Substitutions in a nanobody modelled against FAM136A

Target, protein FAM136A from Brachionus: MENFANKVQEEIDSIDREYLRKIQGNMFRCNANCCDNPNISQTDLERCLETCSHPAVKAQQFMNQQMQEIQDRVQRCLMSCADEIKDKAMFNKAEDLVNSAEMKKCSAKCEDEMLKILPNYTKKMREWLSKGNNL

Starting nanobody, numbered sequentially along the chain: DVQLVESGGGLVQAGGSLGLSCAASGTDSSKNDVGWYRQAPGKQREMVATSTSGGITNYADSAKGRFTISRDNAKNTVYLQMNSLKPEDTAVYYCNYEYKIHRYYSLEYWGQGTQVTVSS

The predicted pose of the binder on its target:
Amino acid sequence: MENFANKVQEEIDSIDREYLRKIQGNMFRCNANCCDNPNISQTDLERCLETCSHPAVKAQQFMNQQMQEIQDRVQRCLMSCADEIKDKAMFNKAEDLVNSAEMKKCSAKCEDEMLKILPNYTKKMREWLSKGNNL
Amino acid sequence: DVQLVESGGGLVQAGGSLGLSCAASGTDSSKNDVGWYRQAPGKQREMVATSTSGGITNYADSAKGRFTISRDNAKNTVYLQMNSLKPEDTAVYYCNYEYKIHRYYSLEYWGQGTQVTVSS
């Protein structure tokens, strides 16, 4: 899973540079405009700042959903490995299961499968972010 | 690939002590935020103790003064020392590693859990 985690990190860093940082920068500039308005009440200022956050909050919610789906797939695959190997072998200790050659082979297979599907998620992320999440 | 194995659970009388350990492979414990969580039957999983990669620890109110999280980065292992155990501490205890991949996003890894039972 280390190669998968590194690939996820690389892709998210690219998406950050292309989209997420720009969204955050826009929010900060919007906040500054709210604060520079001398004619609004404290309550209206708080609402102004909240409105500024909406695009960033929506992008974060979408990205969190995609990251959670990736995380759930990884966990399911690794747990399936453990269950299958327990069914086929006698173990004295749970630690022997986790360090076994069979478990390492199965988790490497999980890594390969996850690497194949990752582009589906990153493509969806870029498409959503490029369209401003209206679809 | 990241694997977490908890050990050290078991049956203990109230007032006793128990040490849990979480061995990790496929990641460097010094680069992760780590934690211990527990789930009693019919209850939600709750935080017990956490330690940031920078060494800042936090404890649930129910654990303060009784439980200590520590790590040994040379062994890639995280510990939870539990003293003055109460029947209310009975739960499955889970190790968690959080690998930060971005300022807003992380991958989280969980062990399978170890049962702690505290008899009255």

All structures and binding effects described here are computational predictions, not experimental measurements.

Round 1. G26Y and I101S are made in the starting nanobody, the first reference. Gly26 in CDR1 grazes target Glu2, and Ile101 in CDR3 rests against target Gln9 and Met67. The pair is expected to weaken binding, and the reference stays. The variant cannot be placed reliably on the target, so its contacts are unknown. Serine may offer too little nonpolar surface, or tyrosine may be too bulky.

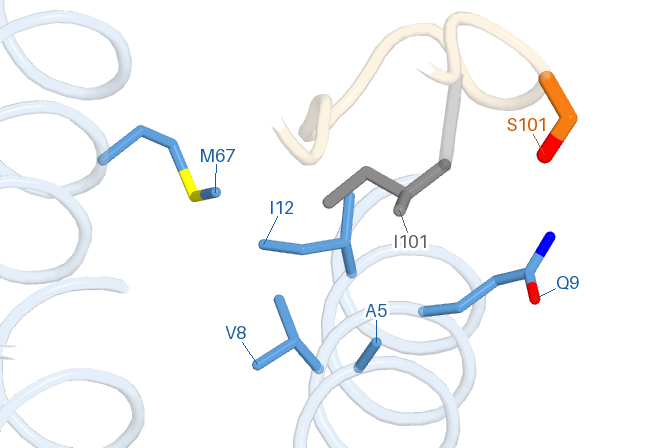
I101S laid onto the earlier pose near target Val8, Gln9 and Met67, with the old side chain gray, the new one orange and target residues blue. Only one of the repeated predictions is pictured each time, with dashes for its possible hydrogen bonds; only those that persist from model to model count as bonds in the text.

Round 2. I101V shortens the same CDR3 side chain, and E108Q neutralizes a CDR3 residue whose backbone hydrogen-bonds to target Gln71. The predicted result is a gain in binding, and this variant becomes the reference. Val101 lies against target Val8 and Gln9, Gln108 keeps the backbone bond, and nanobody Lys100 gains a backbone bond to Gln9. A compact hydrophobic group may seat the loop better against this helix, though the lost charge could also contribute.

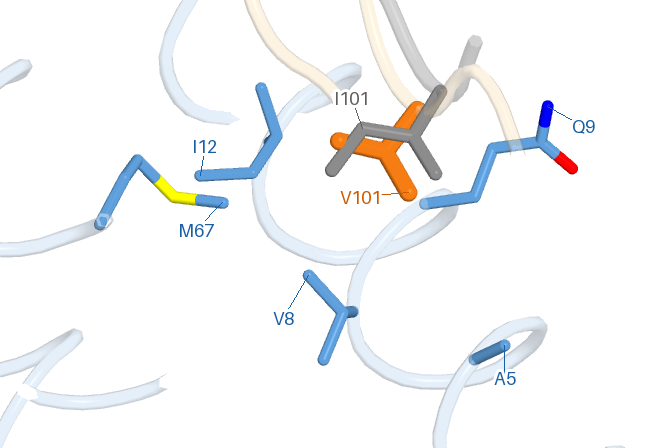
I101V beside target Val8, Gln9 and Met67.

Round 3. G26Y, T27K and Y99N are combined. Gly26 and Thr27 skim the target's N-terminal end, while Tyr99 in CDR3 covers target Ala5 and Gln9 and hydrogen-bonds to Asn6 and Gln9. The variant is predicted to be less able to bind and is dropped. Lys27 meets target Glu2, but Tyr26 finds no lasting partner and Asn99 only brushes Ala5. The nanobody also loses its Lys31 salt bridge to Glu2 and its Lys100 bond to Gln9. Removing the ring at 99 plausibly loosens this region.

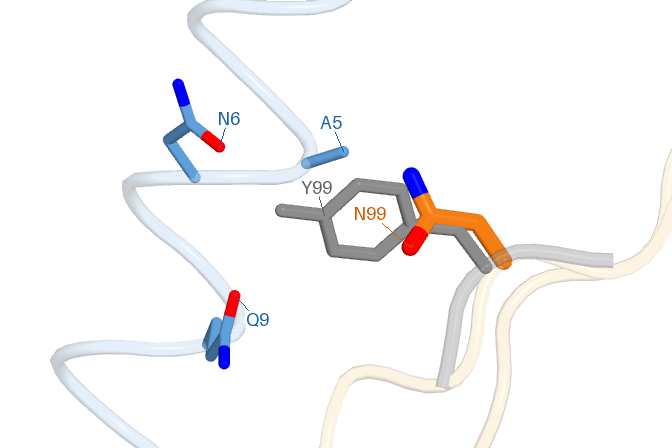
Y99N beside target Ala5, Asn6 and Gln9.

Round 4. K100L and Y104T alter two CDR3 residues that hydrogen-bond to the target, Lys100 through its backbone to Gln9 and Tyr104 to Gln24. The modelled interface binds worse, so neither is kept. Both bonds disappear, leaving Leu100 in faint contact with target Gln9 and Thr104 with target Gln60, although nanobody Tyr105 gains contact with target Asn64. Threonine is probably too short to reach Gln24.

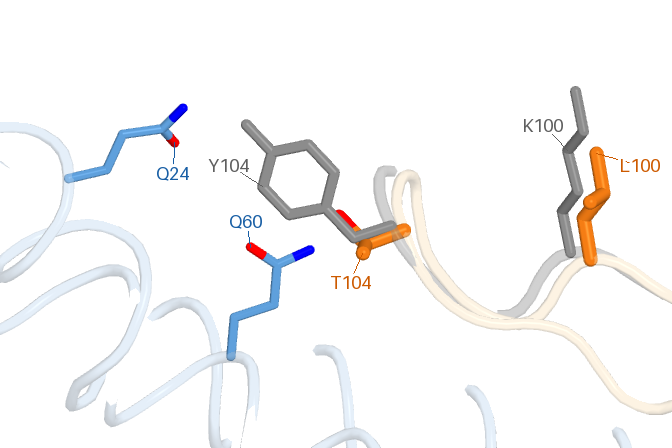
K100L and Y104T, with target Gln24 and Gln60.

Round 5. Y99H, L107N and Y109F all fall in CDR3. Tyr99 engages target Ala5, Asn6 and Gln9, Leu107 nestles against Phe4, Ala5 and Val8, and Tyr109 lies on Val74 and Leu78. The set is predicted to be strongly unfavorable for binding and is discarded. No dependable bound structure emerges. A polar amide facing the hydrophobic patch at 107 is a likely cost, but the three effects cannot be separated.

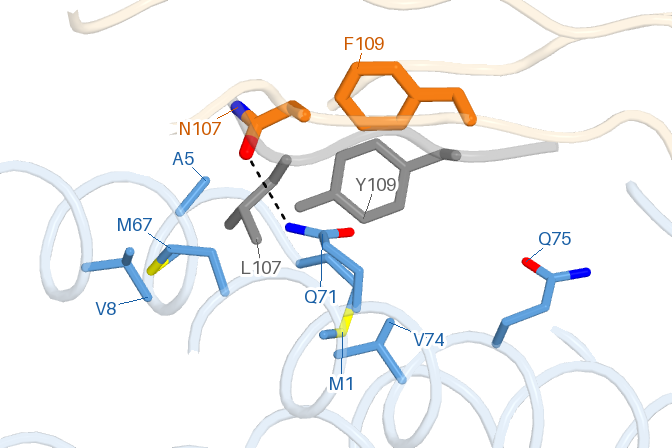
L107N and Y109F near target Ala5, Val8, Gln71 and Val74.

Round 6. Y99N and K100R change the neighbors that bond to target Gln9, and R103V replaces a CDR3 arginine that forms a salt bridge with target Asp16 and a hydrogen bond with Gln24, close to the like-charged Arg21. The variant is computed to be a far weaker binder, and the reference stands. Its position on the target is uncertain. Valine cannot make either polar interaction, which may compound the loss of the ring at 99.

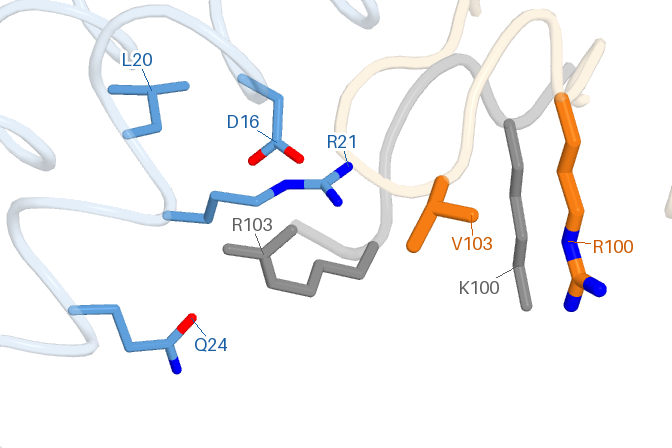
R103V and K100R laid onto the earlier pose, with target Asp16, Arg21 and Gln24.

Round 7. Y99L and Y104G replace the tyrosines that reach target Ala5, Asn6 and Gln9 and target Gln24, respectively. They are expected to weaken binding and are not retained. Leu99 scarcely reaches Ala5, and Gly104 makes no persistent contact. Nanobody His102 shifts from target Ile12 toward Asp13, and the Lys31 salt bridge and Lys100 bond are lost. Hydrophobicity alone seems insufficient at 99, while glycine may make the loop too flexible.

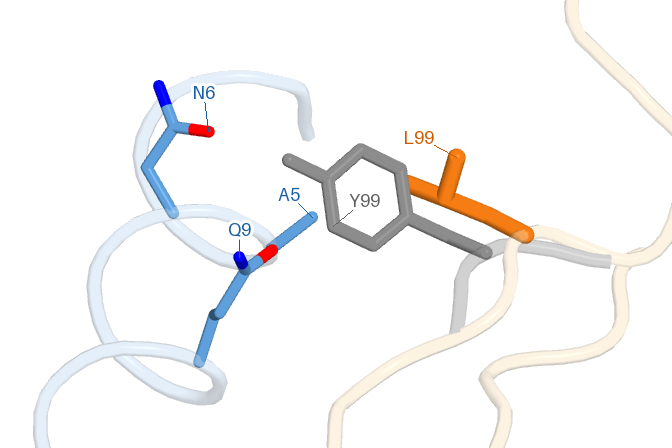
Y99L beside target Ala5, Asn6 and Gln9.

Round 8. Y99F and Y104W exchange the same tyrosines for other aromatics, and N32Y enlarges a CDR1 residue with no regular target partner. Predicted binding shows a gain over the reference, and all three are carried forward. Phe99 still covers target Ala5 and Gln9 without the hydrogen bonds, suggesting that the ring matters more than the hydroxyl. Trp104 spans target Gln24 and Gln60, and Tyr32 grazes target Glu2. Nanobody Thr27 now bonds to Glu2, and Tyr105 meets target Asn64. The broader ring at 104 may help, but no substitution is isolated.

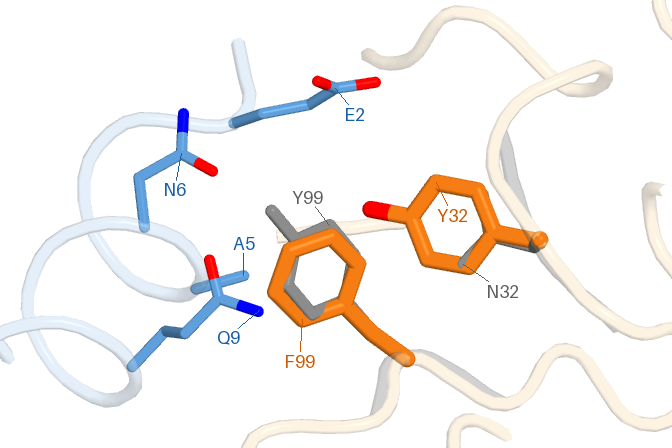
Y99F and N32Y near target Glu2, Ala5 and Gln9.

Round 9. K100I is paired with Y105F in CDR3. Lys100 has its backbone bond to target Gln9, while Tyr105 bonds to the backbone of target Gln60 and lies across Met63, Asn64 and Met67. The variant is predicted to bind less well and is set aside. Ile100 retains its bond, and Phe105 loses its own but keeps the packing and adds target Ile12. Farther away, nanobody Gln3, Thr27 and Gln112 lose contacts with target Leu78, Glu2 and Met79, respectively. The local changes do not readily explain this.

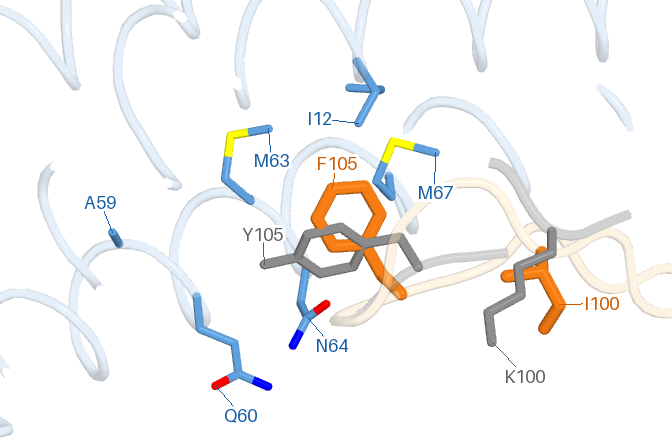
Y105F and K100I, with target Ile12, Gln60, Met63 and Met67.

Round 10. F99L removes the ring over target Ala5 and Gln9, and R103W removes the arginine paired with target Asp16 and Gln24. The computed interface binds worse, leaving the reference unchanged. Leu99 again only skims Ala5, and Trp103 rests on target Gln60. Nanobody Trp104 moves from Gln24 to target Ile12 and Met63, and the Lys100 bond disappears. The new nonpolar contacts apparently do not repay the lost ring and salt bridge.

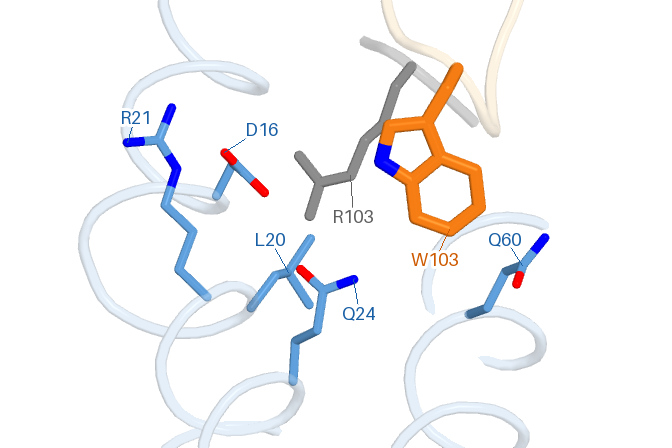
R103W near target Asp16, Arg21, Gln24 and Gln60.

Round 11. D33I in CDR1 and E98K in CDR3 change residues that make no consistent target contact, and Y105F again removes the hydroxyl from the tyrosine bonded to target Gln60. The combination is predicted to be roughly neutral for binding and is not adopted. Ile33 and Lys98 remain unengaged, Phe105 covers target Gln60, Met63, Asn64 and Met67, and nanobody Asp1 gains contact with target Phe4. The ring at 105 appears sufficient.

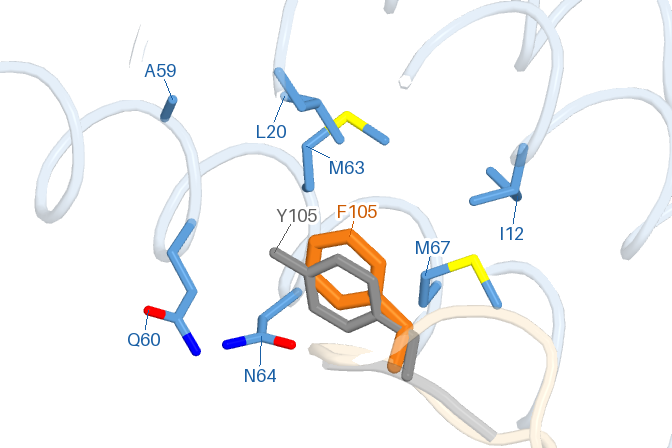
Y105F beside target Gln60, Met63, Asn64 and Met67.

Round 12. Y105F, at the same site by target Gln60, is joined by S53T at a CDR2 position that does not engage the target. The variant is modelled as an about equally effective binder, and the reference stays. Thr53 finds no partner, and Phe105 preserves the packing against target Met63, Asn64 and Met67. The hydroxyl again looks dispensable, which points to K100I as the likelier cost in round 9.

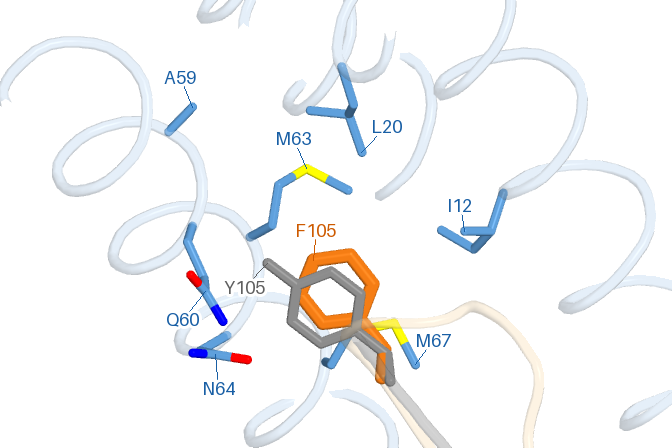
Y105F near target Met63, Asn64 and Met67.

Round 13. G26V adds a branched side chain where glycine brushes target Met1 and Glu2, and Y105S removes the ring lying across target Met63, Asn64 and Met67. The pair is expected to weaken binding and is dropped. Val26 has no stable contact, and Ser105 only hydrogen-bonds to Asn64. Nanobody Lys31 loses its salt bridge, and Gln112 lets go of target Met79 and Asp83. A small polar residue probably cannot replace a ring against the methionines.

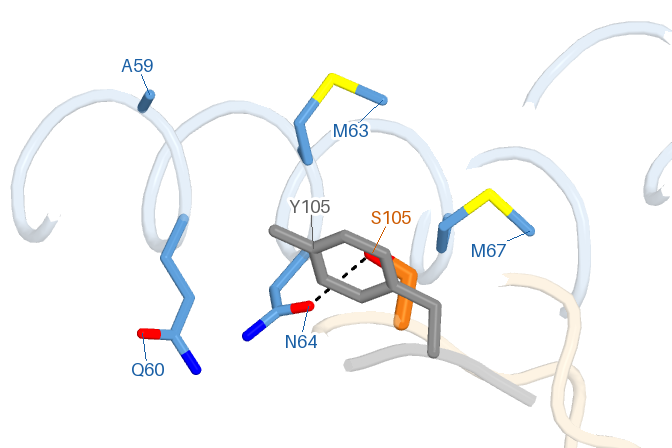
Y105S beside target Met63, Asn64 and Met67.

Round 14. G26A adds a methyl group to the glycine near target Met1 and Glu2, and S53T revisits the unengaged CDR2 position. The computed result is a gain in binding, and the variant becomes the reference. The Ala26 backbone hydrogen-bonds to target Asn99, and nanobody Tyr32 bonds to target Glu2 as the Lys31 salt bridge is lost. Thr53 stays uninvolved and accompanied no gain in round 12, so G26A is the likelier cause. Alanine may steady CDR1 without the bulk of valine or tyrosine.

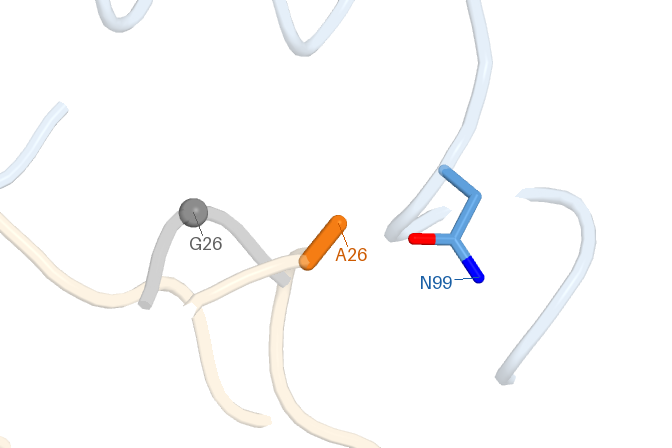
G26A near target Asn99, with the earlier nanobody laid onto the new pose.

Round 15. L107P replaces the leucine set against target Phe4, Ala5 and Val8, and Q108M changes the residue whose backbone bonds to target Gln71. The variant is predicted to be far less able to bind and is discarded. It yields no trustworthy complex. Proline may both sacrifice hydrophobic contact and distort the neighboring backbone, though methionine could share the cost.

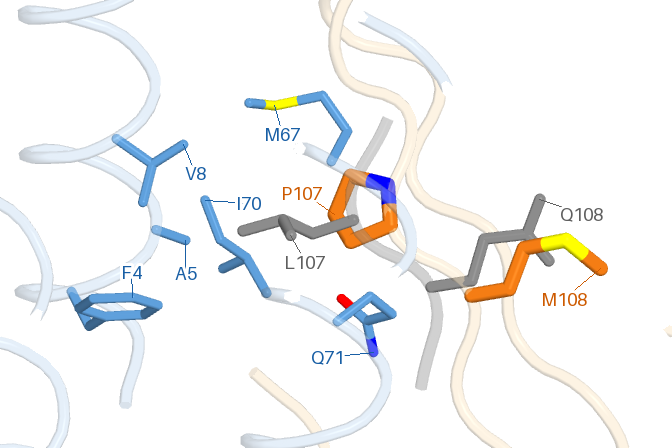
L107P and Q108M near target Phe4, Ala5, Val8 and Gln71.

Round 16. T27V replaces the CDR1 threonine bonded to target Glu2, and S106D adds a charge where CDR3 lightly touches target Gln71. The modelled interface binds about the same, and neither is kept. Val27 leans against Glu2 without the bond, and Asp106 remains marginal. Both positions seem fairly tolerant.

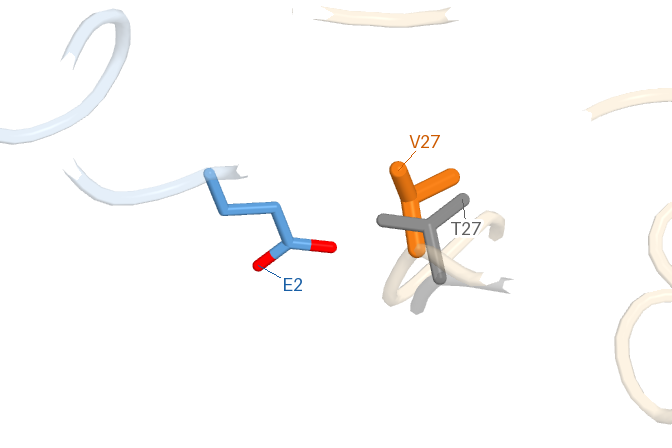
T27V beside target Glu2.

The best design is the round 14 variant, which carries G26A, N32Y, S53T, Y99F, I101V, Y104W and E108Q. It is predicted to bind far better than the starting nanobody, and its interface is modelled with confidence.

Final nanobody: DVQLVESGGGLVQAGGSLGLSCAASATDSSKYDVGWYRQAPGKQREMVATSTTGGITNYADSAKGRFTISRDNAKNTVYLQMNSLKPEDTAVYYCNYEFKVHRWYSLQYWGQGTQVTVSS

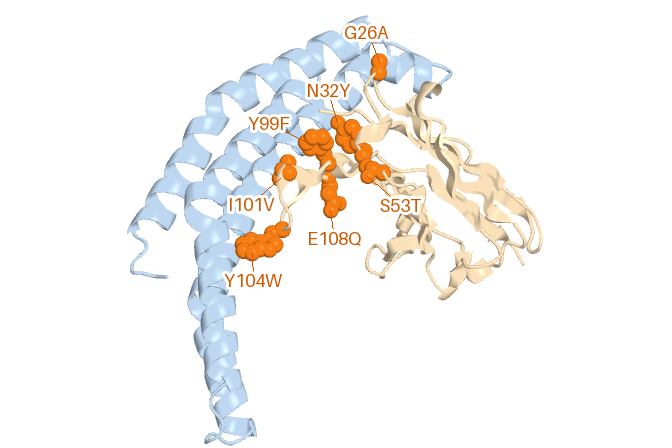
The whole final complex, with the target pale blue, the nanobody pale orange and the side chains that differ from the start as orange spheres.

The predictions favor a CDR3 that lays hydrophobic groups along the target's helices. They point to a six-membered aromatic ring at 99 over target Ala5 and Gln9, valine at 101 by Val8, a large aromatic at 104 by Gln24, tyrosine or phenylalanine at 105 on Met63 and Met67, and leucine at 107 against Phe4, Ala5 and Val8. Polar links complete the loop: nanobody His102 and Arg103 pair with target Asp16, and the backbones of Lys100 and Gln108 bond to target Gln9 and Gln71. In CDR1, the favored residues are a small one at 26, near target Asn99, and tyrosine at 32, by target Glu2. Nanobody Tyr109 and framework residues, including Gln3, Trp110 and Gln112, extend the interface along target Val74 to Lys86.

The predictions argue against shrinking the rings at 99, 104 or 105, placing polar residues at 101 or 107 or proline at 107, replacing Lys100 or Arg103, and adding bulk at 26. Every round combines substitutions, so these preferences are inferences from recurring patterns and modelled contacts.